# Shaping a helical minibinder against an Lrp/AsnC family regulator

Our target was an Lrp/AsnC family transcriptional regulator from an unclassified Chryseobacterium, or possibly one domain of it: MTVFAQIQLKEHQQKALLSFMNEASKISEVMECYHMTGAFDILLKVCVKDMEEYTAVISNKLSNLPFVGTIQSVFVLTEAKRELGYDIQ

Our starting point was a minibinder of 70 residues: SSEKDQFALLRYFVKLLKKSSKKKRKRIYKDFEDHARSFYRALKRAGLKEEIKELKAIKKEAKKIIEEDN

Co-folded model of the target and the binder:
Amino acid sequence: MTVFAQIQLKEHQQKALLSFMNEASKISEVMECYHMTGAFDILLKVCVKDMEEYTAVISNKLSNLPFVGTIQSVFVLTEAKRELGYDIQ
Amino acid sequence: SSEKDQFALLRYFVKLLKKSSKKKRKRIYKDFEDHARSFYRALKRAGLKEEIKELKAIKKEAKKIIEEDN
């Protein structure tokens, strides 16, 4: 089960951003962590077995991350394409 | 559907509120409210009246748990 967590931080200084991303990257259920442009700060790809496990990841792990503010959850209904290993120069 | 997943998440938040210590409930309830507010706006925009009624019932259940802490 894949969920995209959209994170708004309480602070937007580079120190807060780096602190959050460093700690988020240590969480085993977090597969991908991106700093985003736009309405929220960080996008996390979270992989869990079920919704109960996802709720526990929010409550026990994501909500304890430094400077975490608002967490919004976006669920994947259908994956039409996933392509790995593209080259960016 | 995305409504089904959002209801499931909110119901698990309520279960977590029941199981958690008073100290943990403040943050869990904040996370619950943030998700519920976003879901309400989506349901209202879609005109899903029965789903709004269900959401309100879940919100009442969560509120009741928090009020018992006081």

Picture the site as a helical stretch of the target, including Met51, Tyr54, Thr55, Ile58 and Ser63, alongside a strand running from Gly69 to Phe75. The binder met it with two helices. The first lay across Met51, Thr55 and Phe75, while the second reached Ile58 and Ser63 and followed the strand.

None of these binders was made or assayed, so every structure and binding effect here is a prediction. Each replacement was made in the binder, always on the best design so far.

## Along the first helix

Let's begin with p.Leu9Tyr. The binder's Leu9 nestled against the target's Met51, Tyr54 and Phe75. This design came out far behind in the prediction, and leucine stayed. The binder could not be placed reliably, so we can only suspect that a rigid ring tipped with a hydroxyl fitted this greasy patch poorly.

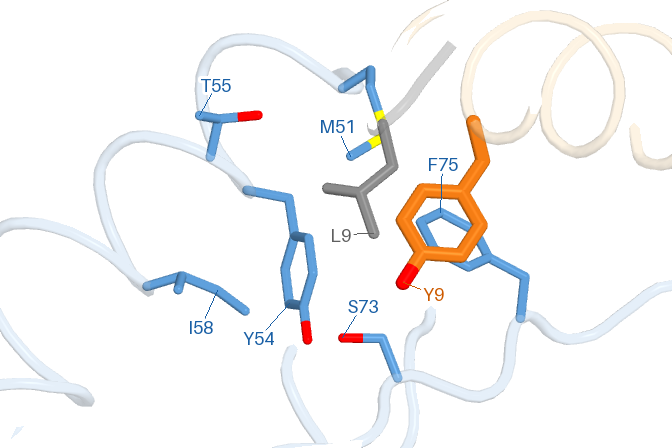
The p.Leu9Tyr replacement, with the old side chain in gray, the new one in orange, and target residues including Met51, Tyr54 and Phe75 in blue. Throughout, dashed lines are the polar contacts of just the one model drawn; some don't hold up in repeat predictions, and the text doesn't count them.

Farther along the helix, p.Lys19Met changed a lysine that only grazed the target's Glu52. Predicted binding was reduced, and the replacement was dropped. Methionine found no lasting contact. Perhaps lysine's positive charge had offered some attraction to the glutamate, even at a distance.

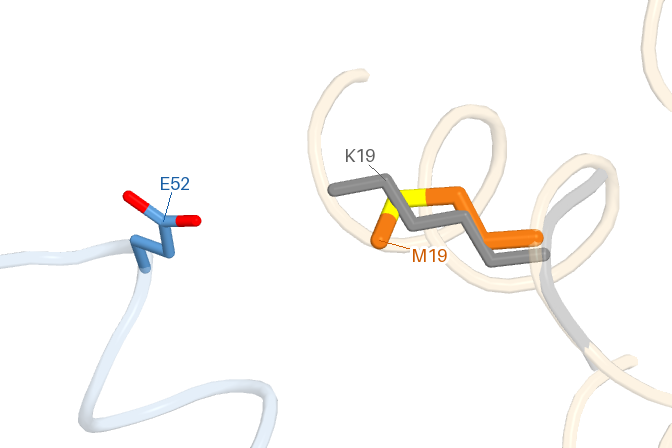
The p.Lys19Met replacement, shown with the target's Glu52.

## The second helix at the target's Ile58

Now cross to the second helix for p.Asp31Leu. The aspartate rested on the target's Ile58 and hydrogen-bonded to its Ser63. This design outperformed the starting one in silico and became the best design so far. Leucine touched the target's Ile58, Ser59, Ser63 and Ile71, although binder Arg27 lost its hydrogen bond to the backbone of target Gly69, and binder His35 left target Ile71. Burying a carboxylate is costly, and a hydrocarbon probably suited those isoleucines better.

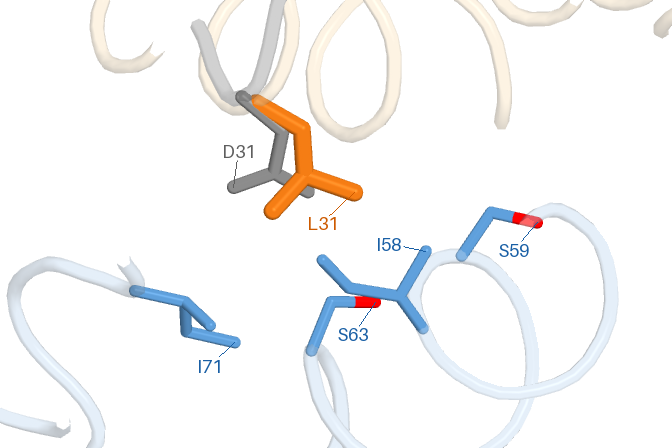
The p.Asp31Leu replacement among the target's Ile58, Ser59, Ser63 and Ile71.

From there, p.Leu31Asn put a neutral amide where leucine had spanned the target's Ile58 and Ile71. It underperformed in silico, so Leu31 remained. Asparagine kept Ile58 and hydrogen-bonded to the target's Ser59 and Ser63, but no longer reached Ile71, and binder Arg27 lost its bond to Ser63. Apparently the new hydrogen bonds did not repay the lost nonpolar packing.

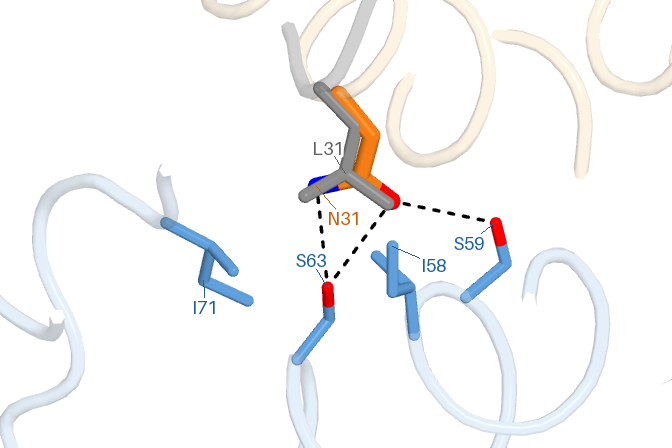
The p.Leu31Asn replacement with the target's Ile58, Ser59, Ser63 and Ile71.

## Around the target's Met51

Back on the first helix, consider p.Tyr12Asp. The tyrosine lay over the target's Met51, Glu52 and Thr55. Predicted binding was sharply reduced, and tyrosine was retained. Aspartate made no consistent contact with the target. It was probably too short to cover that surface, and Glu52 may have repelled it.

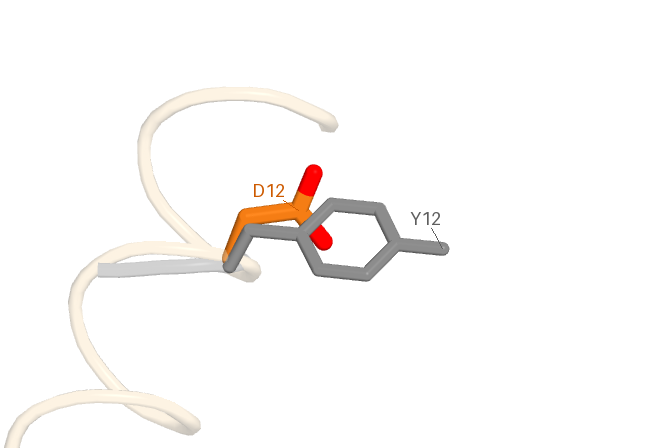
The p.Tyr12Asp replacement, with the old binder laid onto the new pose and no target residue near enough to draw.

Near the start of that helix, p.Asp5Asn changed a residue leaning on the target's Phe75. The design came out ahead in the prediction, and Asn5 was carried forward. Asparagine kept Phe75 and added the target's Met51. Since the two side chains are similar in size, shedding a charge beside nonpolar neighbors was a plausible benefit.

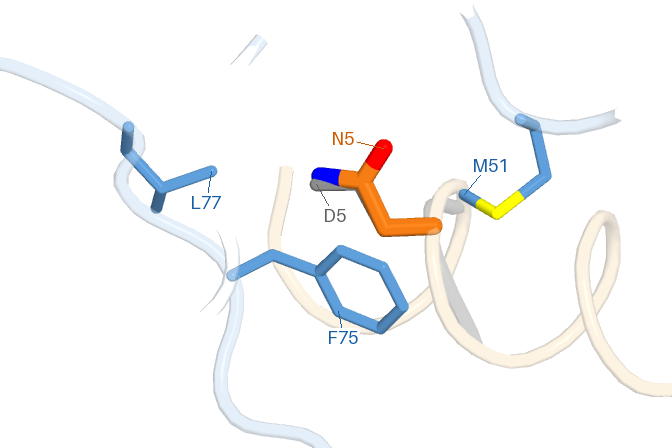
The p.Asp5Asn replacement beside the target's Met51, Phe75 and Leu77.

## Across both helices

What about p.Leu9Arg together with p.Leu31Ala? Leu9 touched the target's Met51, Tyr54 and Phe75, and Leu31 its Ile58, Ser59, Ser63 and Ile71. The pair underperformed badly in silico and was discarded. No dependable arrangement of the complex emerged. A buried charge at position 9 or a cavity at 31 could have been responsible, but we cannot separate them.

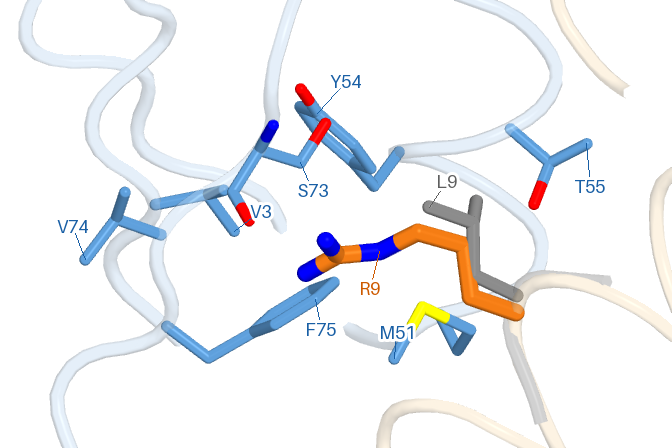
The p.Leu9Arg replacement, laid onto the earlier design's pose near target residues including Met51, Tyr54 and Phe75.

Next, p.Asn5Pro replaced the asparagine touching the target's Met51 and Phe75. Predicted binding was essentially unchanged, and Asn5 stayed. Proline held Phe75 and traded Met51 for the target's Leu77. Helices often tolerate proline in their first turn, which may explain why another uncharged residue served about as well.

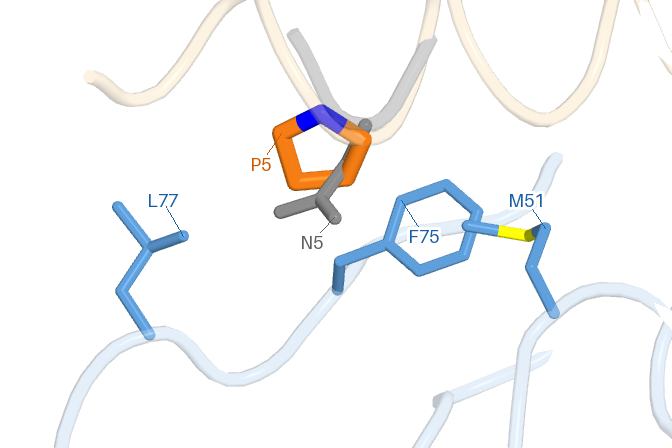
The p.Asn5Pro replacement with the target's Met51, Phe75 and Leu77.

Another design combined p.Phe13Lys and p.Leu31Ile. Phe13 sat against the target's Thr55 and Ile58, while Leu31 bridged its Ile58 and Ile71. This one fell far behind in the prediction, and neither replacement was kept. Its binding position was too uncertain to yield contacts. Adding a charge and reshaping the packing may both have disturbed the cover over Ile58.

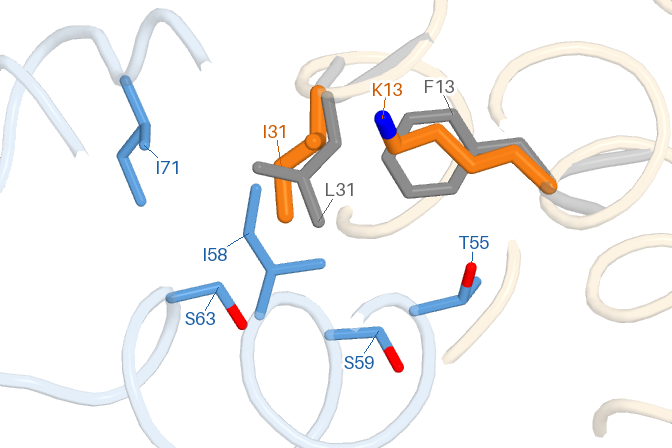
The p.Phe13Lys and p.Leu31Ile replacements, laid onto the earlier design's pose with the target's Thr55, Ile58, Ser59, Ser63 and Ile71.

Then came p.Tyr12His with p.Arg27Tyr. Tyr12 covered the target's Met51, Glu52 and Thr55. Arg27 by now hydrogen-bonded to the target's Ser63 and Ser59 backbone, and also touched its Asn64. Predicted binding was greatly reduced, so both original residues remained. Histidine preserved the contacts at position 12, whereas Tyr27 had no stable partner and binder Leu31 slipped off Ser63. That cast suspicion on position 27, though this design alone could not settle it.

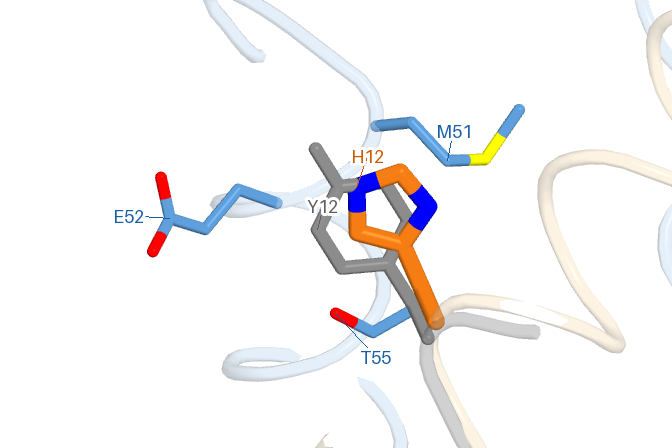
The p.Tyr12His replacement from this pair, with the target's Met51, Glu52 and Thr55.

Now take p.Leu16Phe with p.Phe39Leu. Leu16, on the first helix, touched the target's Thr55, while Phe39, on the second, had no regular contact with the target. Predicted binding improved, and both entered the best design so far. Phe16 spread over the target's Glu52, Thr55 and Ala56, binder Leu9 also reached Thr55, and Leu39 stayed out of the interface. The broader ring is a tempting explanation, but neither replacement was tried alone.

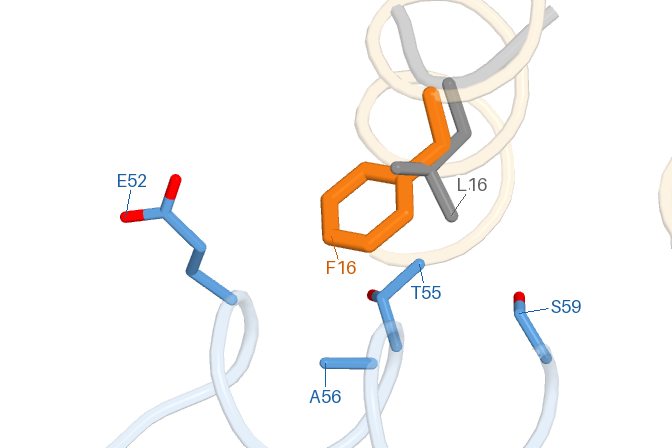
The p.Leu16Phe replacement beside the target's Glu52, Thr55, Ala56 and Ser59.

## Between the target's Ile58 and Ile71

Here p.Leu31Ile returned on its own, exchanging the leucine against the target's Ile58, Ser59, Ser63 and Ile71 for its isomer. It came out behind in the prediction and was set aside. Isoleucine retained only Ile58 and Ser63, and binder Arg27 lost its hydrogen bonds to Ser59 and Ser63. Branching closer to the backbone probably gave the side chain a less suitable shape.

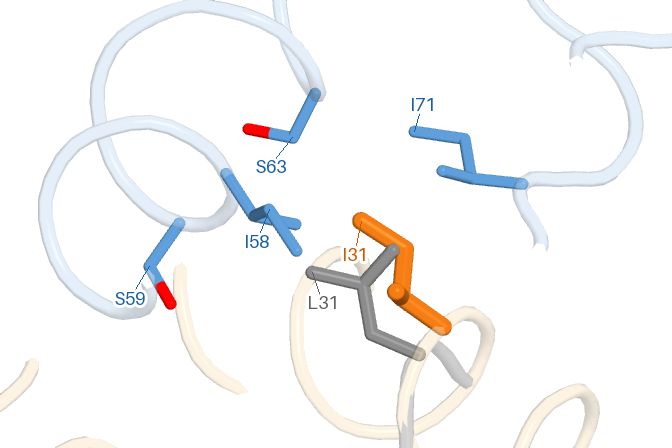
The p.Leu31Ile replacement among the target's Ile58, Ser59, Ser63 and Ile71.

With p.Leu31Val, the same leucine, holding the same contacts, gave way to a smaller residue. This design also underperformed in silico, leaving Leu31 in place. Valine touched the target's Ile58 and Ile71 but missed the serines. Binder Asp34 gained a hydrogen bond to the Ile71 backbone, while binder Arg27 lost its bond to the Ser59 backbone. Like isoleucine, valine branches early and favors helices less than leucine does, so being nonpolar was seemingly not enough.

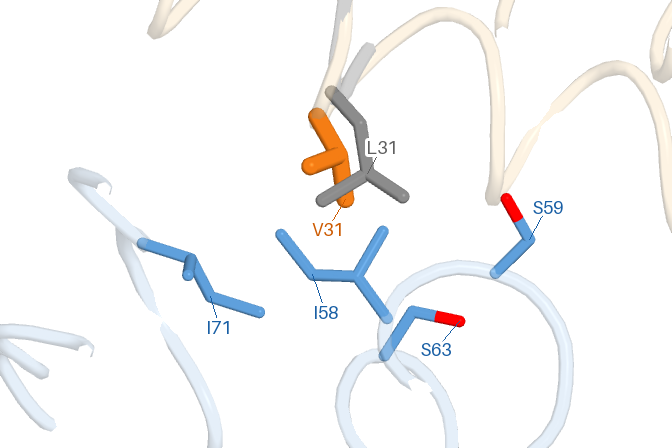
The p.Leu31Val replacement with the target's Ile58, Ser59, Ser63 and Ile71.

## The contact face of the first helix

Let's look at p.Tyr12His by itself, again replacing the ring over the target's Met51, Glu52 and Thr55. The prediction came out about level, and Tyr12 was kept. Histidine touched the same residues, suggesting that a smaller ring could do what aspartate could not. This also pointed to p.Arg27Tyr as the likely problem in the earlier pair, although the binder had since changed at positions 16 and 39.

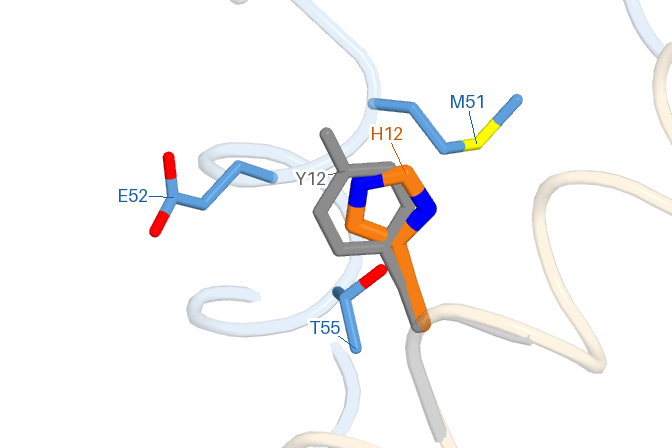
The p.Tyr12His replacement over the target's Met51, Glu52 and Thr55.

The next design paired p.Gln6Tyr with p.Phe16Gln. Gln6 hydrogen-bonded to the target's Ser73 backbone and rested on its Phe75, while Phe16 covered its Glu52, Thr55 and Ala56. Predicted binding dropped steeply, and the pair was left behind. Tyr6 reproduced glutamine's contacts. Gln16 stayed on Thr55 and hydrogen-bonded to its backbone and to target Ser59, but let go of Glu52 and Ala56. Losing the aromatic cover may have mattered, though a cost from Tyr6 cannot be excluded.

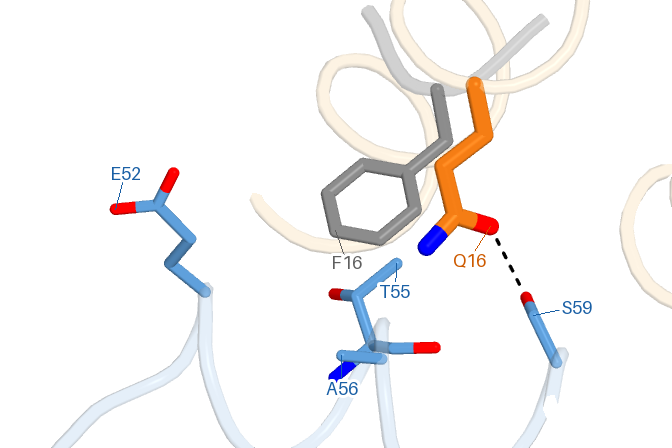
The p.Phe16Gln replacement with the target's Glu52, Thr55, Ala56 and Ser59.

Two neighbors changed in p.Ala8Tyr with p.Leu9Gly. Ala8 touched the target's Met51, and Leu9 its Met51, Tyr54, Thr55 and Phe75. The design underperformed by a wide margin in silico and was not adopted. There was no trustworthy model of the complex to inspect. Glycine could have left a hole and loosened the helix, while tyrosine could have crowded Met51.

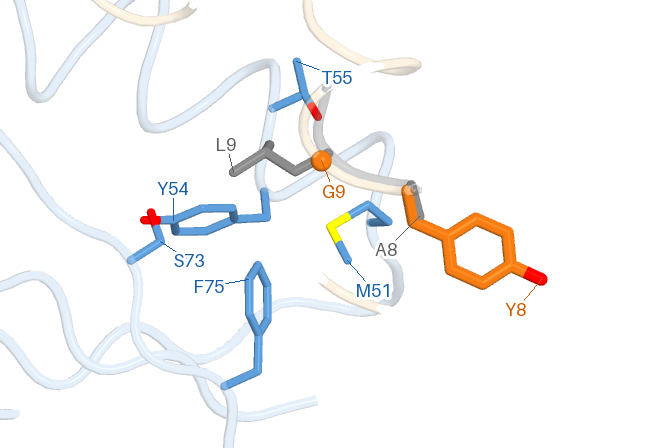
The p.Ala8Tyr and p.Leu9Gly replacements, laid onto the earlier design's pose with the target's Met51, Tyr54, Thr55, Ser73 and Phe75.

And p.Leu9Met? It put a flexible, unbranched side chain where leucine met that same patch. Predicted binding was reduced, and leucine stayed. Methionine kept the target's Met51, Tyr54 and Phe75 but exchanged Thr55 for Ser73. Meanwhile, binder Gln6 lost its bond to the Ser73 backbone, and binder Ala8 came away from Met51. The longer chain may have nudged its neighbors out of place.

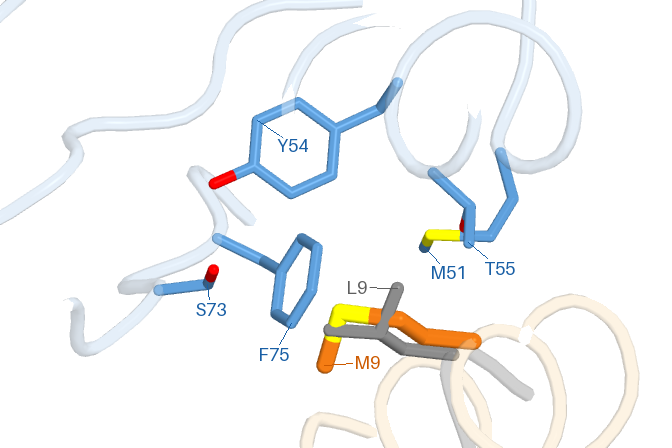
The p.Leu9Met replacement among the target's Met51, Tyr54, Thr55, Ser73 and Phe75.

## The whole interface

The best design overall carried p.Asp5Asn, p.Leu16Phe, p.Asp31Leu and p.Phe39Leu. It came out far ahead of the start in the prediction, with a confidently modelled interface.

Its sequence was: SSEKNQFALLRYFVKFLKKSSKKKRKRIYKLFEDHARSLYRALKRAGLKEEIKELKAIKKEAKKIIEEDN

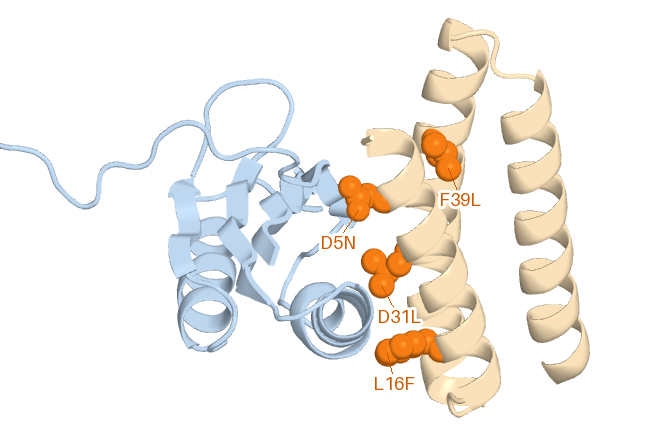
The final complex, with the target in pale blue, the binder in pale orange, and side chains that differ from the start as orange spheres.

So what does this target want from a binder? The predictions favored leucine at binder position 9, against the target's Met51, Tyr54 and Phe75, and at 31, between its Ile58 and Ile71. They favored a ring at 12, either tyrosine or histidine, and an uncharged residue at 5. Phenylalanines at 13 and 16 and arginine at 27 also appeared useful, though that evidence came from paired replacements.

Around this core, the modelled binder's Gln6, Lys30, Asp34, His35 and Ser38 hydrogen-bonded to the target's strand, and its Lys15 formed a salt bridge with target Glu52. Their individual contributions were not isolated.

The predictions argued against aspartate at 5, 12 or 31, asparagine or early branching at 31, and tyrosine or methionine at 9, and they preferred lysine to methionine at 19. Above all, they favored closely fitting nonpolar side chains at the center of the interface, even over an alternative that offered new hydrogen bonds.